# Shaping a nanobody against Leptospira ClpS

A tryptophan sits on a helix of ClpS, the ATP-dependent Clp protease adaptor from Leptospira, in a patch of aromatic and aliphatic side chains bordered by acidic residues. This is the site our binder, a nanobody, faces. All structures and binding effects here are computed predictions, and none is an experimental measurement.

Target sequence: MTVFANTAQPGTLEEVELSVKDSGGPWKVVLWDDDHHTYDYVIEMLMEVCQITWEKAFQHAIEVDTKKKTIVFIGELEHAEFVQERISDFGPDPRMTSSKGSMTATLEH

Starting nanobody: QLQLVESGGGLVQAGGSMRLSCAASRNIEPYIMGWHRQAPGKQRELVAKILYGRQFFADSVKGRFTISRDNTKNTVYLQMNSLKVEDTAVYYCAAQELGGRDSYWGQGTQVTVSS

A model of the two together, with the target as the first chain:
């Protein structure tokens, strides 16, 4: 639970909201490999979701293919959560009949 | 089915250079072409990939290795410079489809770097 309160009144103690979860950076969005999405899918998805160049998306696609995961975004918590949500909503790869949904992305601090 | 044949491996002294070739049985333009290597007792690892005019290199070989392709000869090259003993491995050529999950592998060529 994150509670922020910074209200000062005469004669009262200021209540400081303590964050249960550090919302500042760096938060990492980790994309995980699976056997149900093609190179074309990963490149297209990352270009759209992360607004990166084709070359950068290709580098991520290689990394996830070879190392089973890749860090696709680093930043503030709210933005990282948005990127993770966009990845989760992108949908299945139409090039593969075994693809039933989006790739998996997780947050890492 | 795409067939890949590596050549150019052998023995080389540390600090030396070697060029590997990978001849493909058909047009390589629609494939991600690359090189992997496997040292004794280790897992196979990516060395380099090339797609169109874009290249990727593992951190351990950046600045020392280059990858190129000649589509008219259906051939991919790995130029290895400033070789180190830890570059000793069997090197495999690989091809992967962009719109599928199929991969094709060569038989491998041994590279041995002596001190």
């Amino acid at each position: 639970m994150t509670v922020f309160a910074n209200t000062a009144q005469p004669g009262t103690l200021e209540e400081v909201e303590l964050s249960v979860k550090d919302s500042g950076g760096p938060w990492k969005v980790v994309l995980w490999d699976d056997d149900h999405h093609t190179y074309d899918y990963v490149i297209e998805m990352l270009m759209e979701v992360c607004q990166i160049t084709w070359e950068k998306a290709f580098q991520h696609a290689i990394e996830v293919d070879t190392k089973k995961k890749t860090i696709v975004f680093i930043g503030e918590l709210e933005h990282a959560e948005f990127v993770q949500e966009r990845i989760s909503d992108f949908g299945p790869d139409p090039r593969m009949t075994s693809s039933k949904g989006s790739m998996t992305a997780t947050l890492e601090h | 089915q795409l067939q890949l044949v590596e050549s150019g491996g052998g023995l080389v002294q540390a600090g030396g250079s070697m060029r590997l070739s990978c001849a493909a049985s058909r047009n390589i333009e629609p494939y991600i072409m690359g090189w992997h290597r496997q040292a004794p007792g280790k897992q196979r690892e990516l060395v380099a990939k090339i797609l169109y005019g874009r290249q990727f290199f593992a951190d351990s070989v950046k600045g020392r290795f280059t990858i190129s392709r000649d589509n008219t000869k259906n051939t991919v090259y790995l130029q290895m410079n400033s070789l180190k003993v830890e570059d000793t491995a069997v090197y495999y050529c690989a091809a992967q489809e962009l719109g599928g999950r199929d991969s094709y592998w060569g038989q491998g060529t041994q590279v041995t770097v002596s001190s």

Residues are numbered sequentially along each chain, without an antibody numbering scheme. At the start, the binder's Ile32 in CDR1 rests against target Tyr39 and Phe58. CDR2 covers the target helix from Trp54 to Ile62, while CDR3 meets the backbone of target Tyr39 and Asp40 and the acidic loop before them. Every mutation is made in the best nanobody so far, called the incumbent.

## CDR3 and the periphery

Does the Gly99→Asp design bind more tightly than the starting nanobody? Yes, it is predicted to bind far more tightly, and it becomes the incumbent. Like the glycine, the aspartate only grazes target Thr38, Asp40 and Arg95. Elsewhere, binder Gln96 trades its packing against target Tyr39 for a hydrogen bond to target Asp65. Replacing a flexible glycine may settle CDR3, although the local contacts do not explain so large a gain.

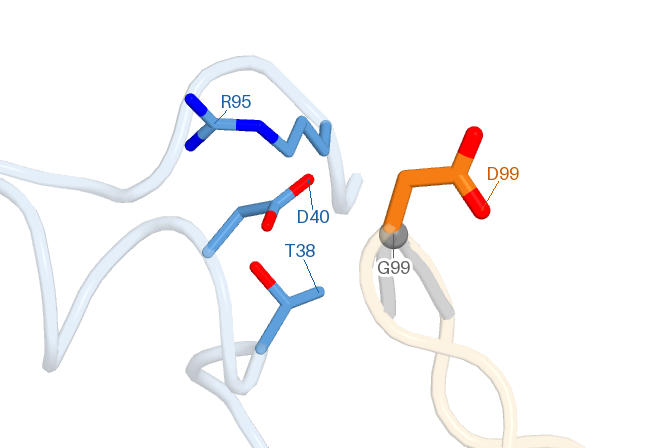
Gly99→Asp, with the old residue in gray, the new one in orange, and target Thr38, Asp40 and Arg95 in blue. In every panel, a dashed line is a polar contact in that particular model; the description keeps to bonds found in a majority of the models.

Would swapping the incumbent for the Glu29→Ala design improve our hit? No, it is a predicted setback. Neither side chain at this CDR1 position keeps a stable contact with ClpS, so the contacts leave the loss unexplained.

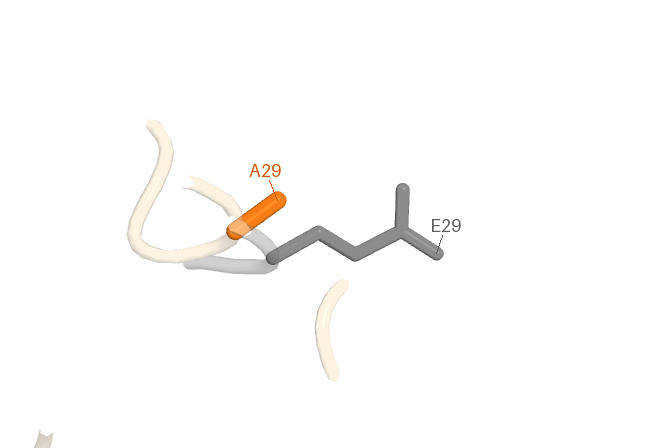
Glu29→Ala, with no target residue near enough to be drawn.

## The helix face and the acidic loop

Does binding survive Phe56→Asp/Arg101→His intact? No, it is predicted to weaken greatly. In the incumbent, Phe56 lies against target Phe58, Gln59 and Ile62. Binder Arg101 forms a salt bridge with target Asp35, touches Met96 and hydrogen-bonds to the backbone of His37. The new design cannot be placed reliably on ClpS, and this pair alone cannot show which mutation is responsible.

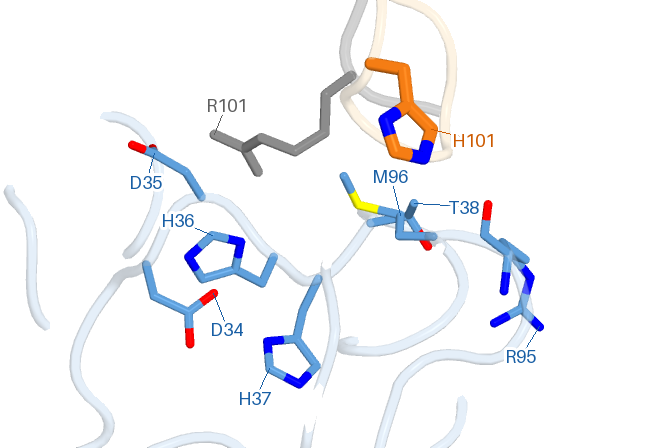
Arg101→His, overlaid on the incumbent's pose beside target Asp34, Asp35, His37 and Met96.

Does the Phe56→Gln design lose affinity? Yes, much of the predicted affinity is lost. No dependable binding pose emerges, even with binder Arg101 in place. A flexible, polar glutamine is probably a poor substitute for a flat ring against target Phe58 and Ile62.

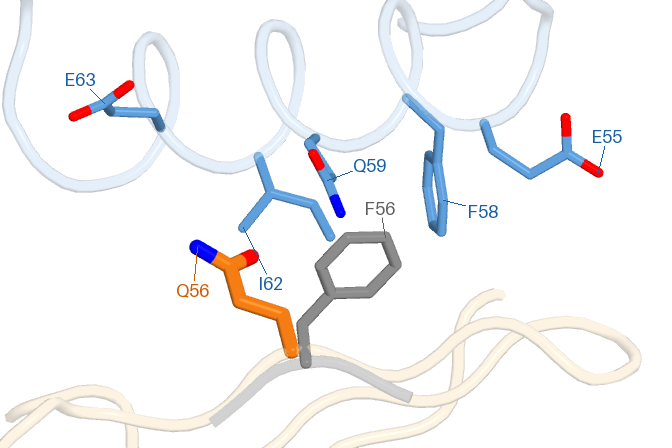
Phe56→Gln, overlaid on the incumbent's pose near target Phe58, Gln59 and Ile62.

Does Phe56→Ser undermine what the incumbent already does well? Yes, it severely undermines predicted binding. Again the nanobody's placement is uncertain. Serine is small as well as polar, and would presumably leave bare the nonpolar helix surface that phenylalanine covers.

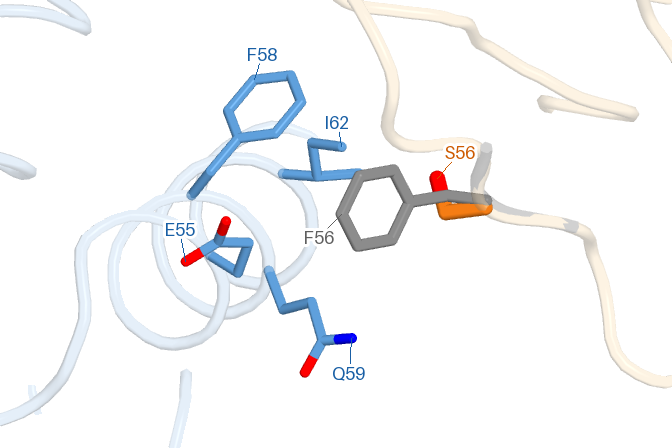
Phe56→Ser, superimposed on the incumbent's pose with target Glu55, Phe58, Gln59 and Ile62.

Would the Arg54→Tyr design outcompete the incumbent? Yes, plausibly it would: predicted binding improves, and Tyr54 is carried forward alongside Asp99. The binder's arginine lies against target Trp54 and Glu55, forming a salt bridge with the latter. Tyrosine gives up that charge pair, keeps both neighbors and also reaches target Phe58. Broader aromatic packing appears to be worth more here than the salt bridge.

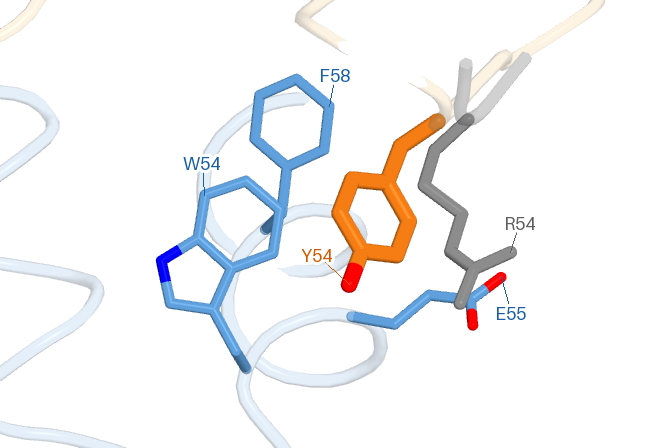
Arg54→Tyr in the binder, facing target Trp54, Glu55 and Phe58.

Does the Arg101→Lys design bind more tightly than this new incumbent? No, it is predicted to bind about as tightly, so arginine stays. Lysine still rests against target Asp35 and Met96, but lacks arginine's salt bridge to Asp35 and its hydrogen bonds to the backbone of Asp34 and His37. Those bonds seem dispensable, at least when a long, positive side chain remains beside the acidic loop.

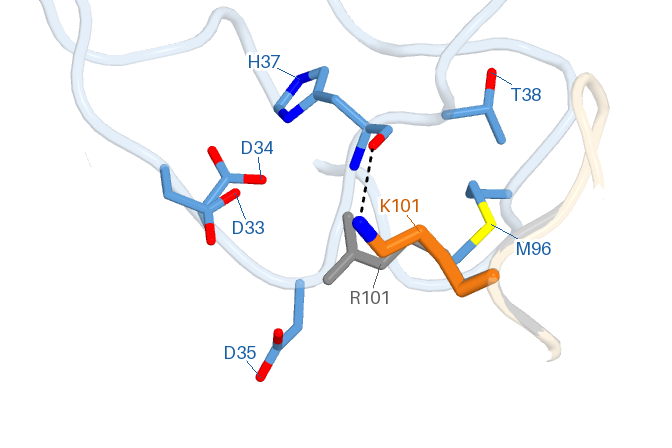
Arg101→Lys beside the target's Asp34, Asp35, His37 and Met96.

Would adopting Tyr54→Phe improve our hit? No, it is predicted to be a lateral change, and tyrosine stays. Both rings contact target Trp54, Glu55 and Phe58. Since only the hydroxyl is removed, the earlier gain at binder position 54 probably comes from the ring itself.

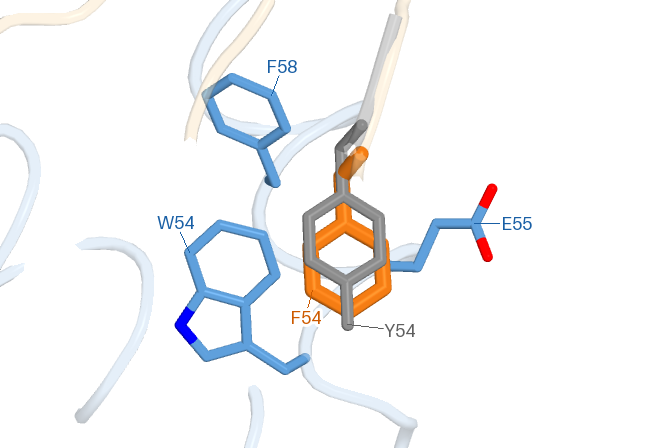
Tyr54→Phe in the binder, with target Trp54, Glu55 and Phe58.

## Around the target's Tyr39 and Phe58

Does binding come through Ile32→Phe/Leu98→Tyr intact? No, modelled binding weakens sharply. In the incumbent, Ile32 sits against target Tyr39 and Phe58, while the Leu98 backbone hydrogen-bonds to the backbone of target Tyr39 and Asp40. With both side chains enlarged, no reliable pose is found. Crowding is a plausible cause, but it could arise at either position.

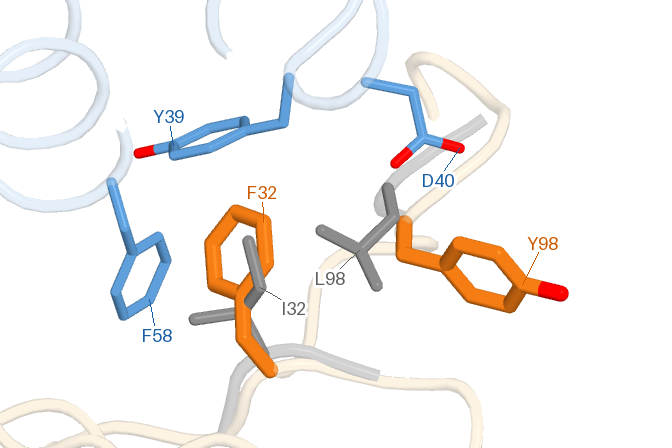
Ile32→Phe/Leu98→Tyr, overlaid on the incumbent's pose with target Tyr39, Asp40 and Phe58.

Does the Lys49→Tyr design lose affinity? Yes, predicted affinity falls. Either residue touches target Ile62, but with tyrosine present, binder Gln96 loses its hydrogen bond to target Asp65. Binder Gln96 and Leu98 now lean on target Tyr39. The ring may disturb a polar arrangement that the extra packing cannot replace.

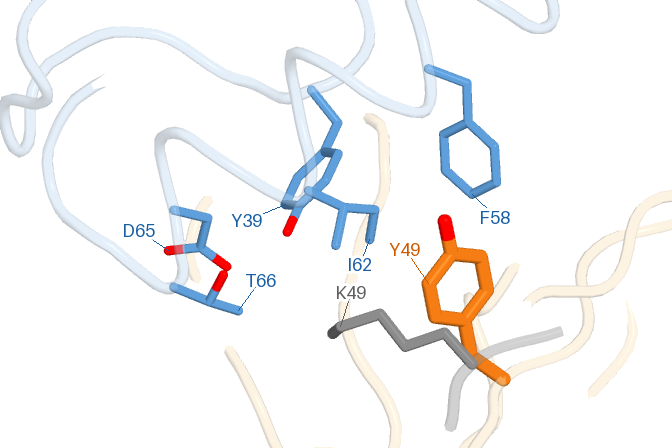
Lys49→Tyr among target Tyr39, Phe58, Ile62, Asp65 and Thr66.

Does Leu98→Met undermine the incumbent's strengths? No, it keeps pace in predicted binding, and leucine stays. Methionine preserves the main-chain hydrogen bonds to target Tyr39 and Asp40 and adds packing against both. That addition brings no evident benefit, suggesting that this position works mainly through its backbone.

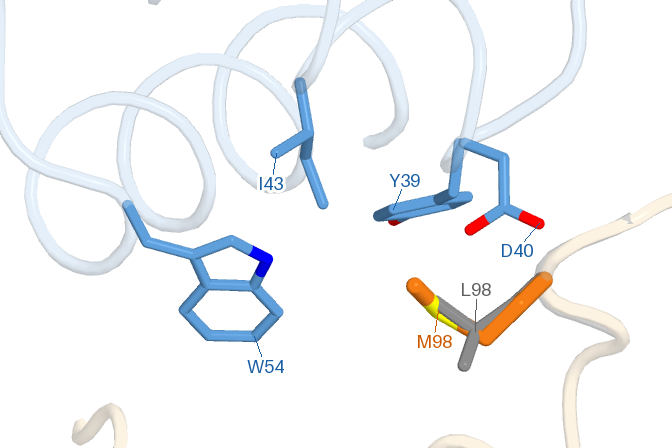
Leu98→Met near target Tyr39, Asp40, Ile43 and Trp54.

Would the Leu51→Trp design outcompete the incumbent? No, it is expected to lose by a wide margin. Tryptophan meets target Trp54 and Phe58, just as leucine does. Binder Lys49 gains a hydrogen bond to target Tyr39 and a salt bridge to target Asp65, and binder Tyr54 gains a hydrogen bond to target Glu55. These contacts do not account for the loss; the bulky indole may force a less favorable fit.

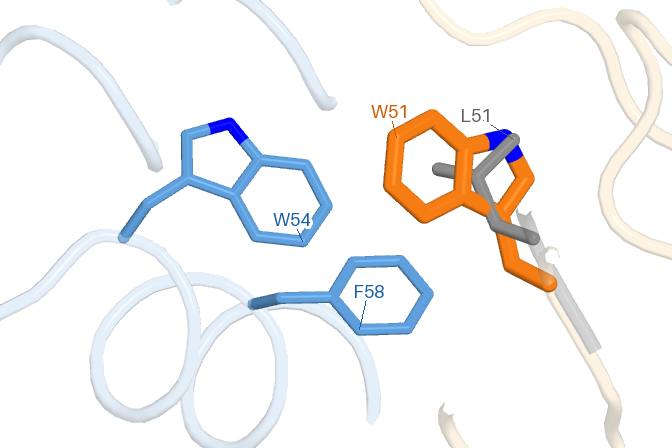
Leu51→Trp opposite target Trp54 and Phe58.

Does the Phe56→Thr design bind more tightly than the incumbent? No, it is predicted to bind less tightly. In this incumbent Phe56 contacts target Ile62, and threonine does too, while binder Lys49 again picks up bonds to target Tyr39 and Asp65. Threonine's methyl group may preserve some packing, but probably covers less surface than a ring.

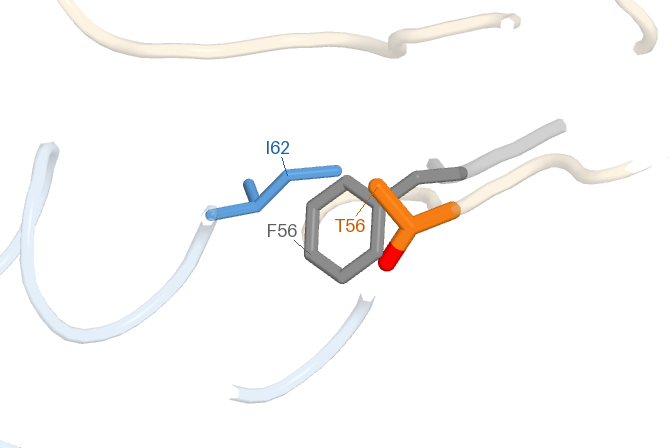
Phe56→Thr next to target Ile62.

Would Ile32→Phe on its own improve our hit? No, it is a major predicted setback. Isoleucine's fit against target Tyr39 and Phe58 gives way to a complex with no trustworthy pose, suggesting little room for a ring. This mutation could by itself explain the loss with Ile32→Phe/Leu98→Tyr, which leaves the effect of Leu98→Tyr unknown.

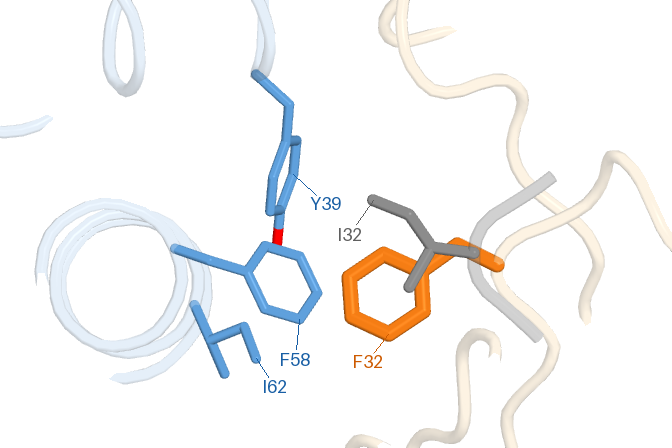
Ile32→Phe with target Tyr39, Phe58 and Ile62.

## Across the CDR loops

Does binding survive Phe56→Tyr/Gly100→Ser intact? Yes, and it is predicted to improve, so both mutations join the incumbent. Binder Tyr56 keeps the contact with target Ile62 and adds one with Gln59. Binder Ser100 only brushes target Thr38, where glycine brushes Thr38 and Met96. A ring with a polar tip may suit this part of the helix, and serine may steady CDR3, but neither mutation is tested alone.

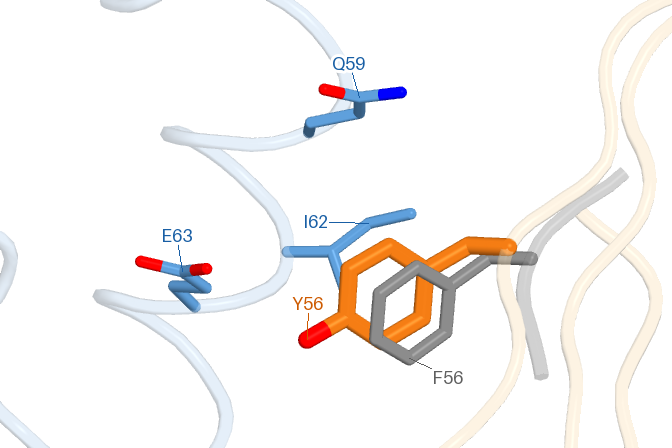
Phe56→Tyr beside target Gln59, Ile62 and Glu63.

Does the Leu98→Phe/Ser100→Thr design lose affinity? Yes, the predicted loss is large. Binder Phe98 retains the backbone hydrogen bonds and adds packing against target Tyr39, Asp40, Ile43 and Trp54. Threonine, like serine, hardly reaches target Thr38. The contacts offer no clear explanation, and either the rigid ring or the branched threonine could strain the loop.

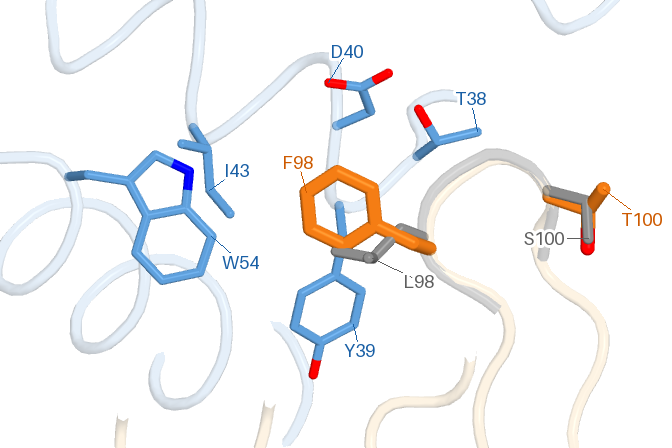
Leu98→Phe/Ser100→Thr with target Thr38, Tyr39, Asp40, Ile43 and Trp54.

Does Ile32→Phe/Tyr54→Arg undermine what the incumbent does well? Yes, predicted binding suffers badly. Binder Phe32 reaches target Ile62 in addition to Tyr39 and Phe58. Binder Arg54 restores the salt bridge to target Glu55 but lets go of Phe58. Meanwhile, binder Lys49 loses contact with target Ile62, and binder Leu98 gains packing against target Tyr39. Both incoming residues fare worse in the earlier single comparisons, so both probably contribute.

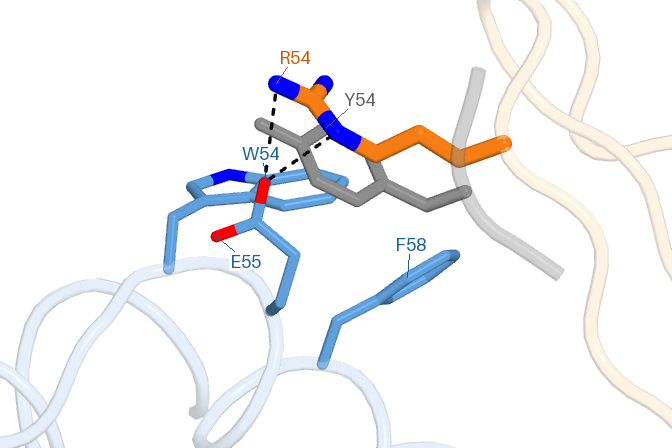
Tyr54→Arg in the binder, beside target Trp54, Glu55 and Phe58.

## The whole interface

The best design carries Arg54→Tyr/Phe56→Tyr/Gly99→Asp/Gly100→Ser. It is predicted to bind far better than the starting nanobody, and its interface, which includes framework Leu46 against target Thr66, is modelled with confidence.

Final nanobody: QLQLVESGGGLVQAGGSMRLSCAASRNIEPYIMGWHRQAPGKQRELVAKILYGYQYFADSVKGRFTISRDNTKNTVYLQMNSLKVEDTAVYYCAAQELDSRDSYWGQGTQVTVSS

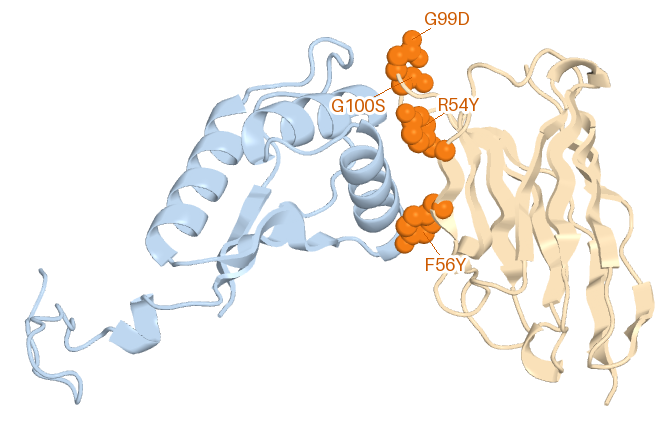
The final complex, with ClpS in pale blue, the nanobody in pale orange and the side chains that differ from the start as orange spheres.

Along the target helix from Trp54 to Ile62, the predictions favor aromatic rings at binder positions 54 and 56. Tyrosine and phenylalanine serve about equally at 54, and tyrosine at 56 does best in combination with Ser100. Against the target's Tyr39, Trp54 and Phe58, they favor the binder's medium-sized aliphatic Ile32 and Leu51, with lysine preferred to tyrosine at binder position 49.

In CDR3, the favored arrangement has aspartate at 99, Gln96 hydrogen-bonded to target Asp65, and leucine or methionine at 98 pairing its backbone with target Tyr39 and Asp40. Either arginine or lysine at binder position 101 suits the acidic loop.

The predictions argue against replacing the binder's ring at 56 with a nonaromatic polar side chain, placing phenylalanine at 32 or tryptophan at 51, and trimming Glu29 to alanine. Added contacts alone are a poor guide on this surface, since several bulkier designs touch more of ClpS yet are predicted to bind less well.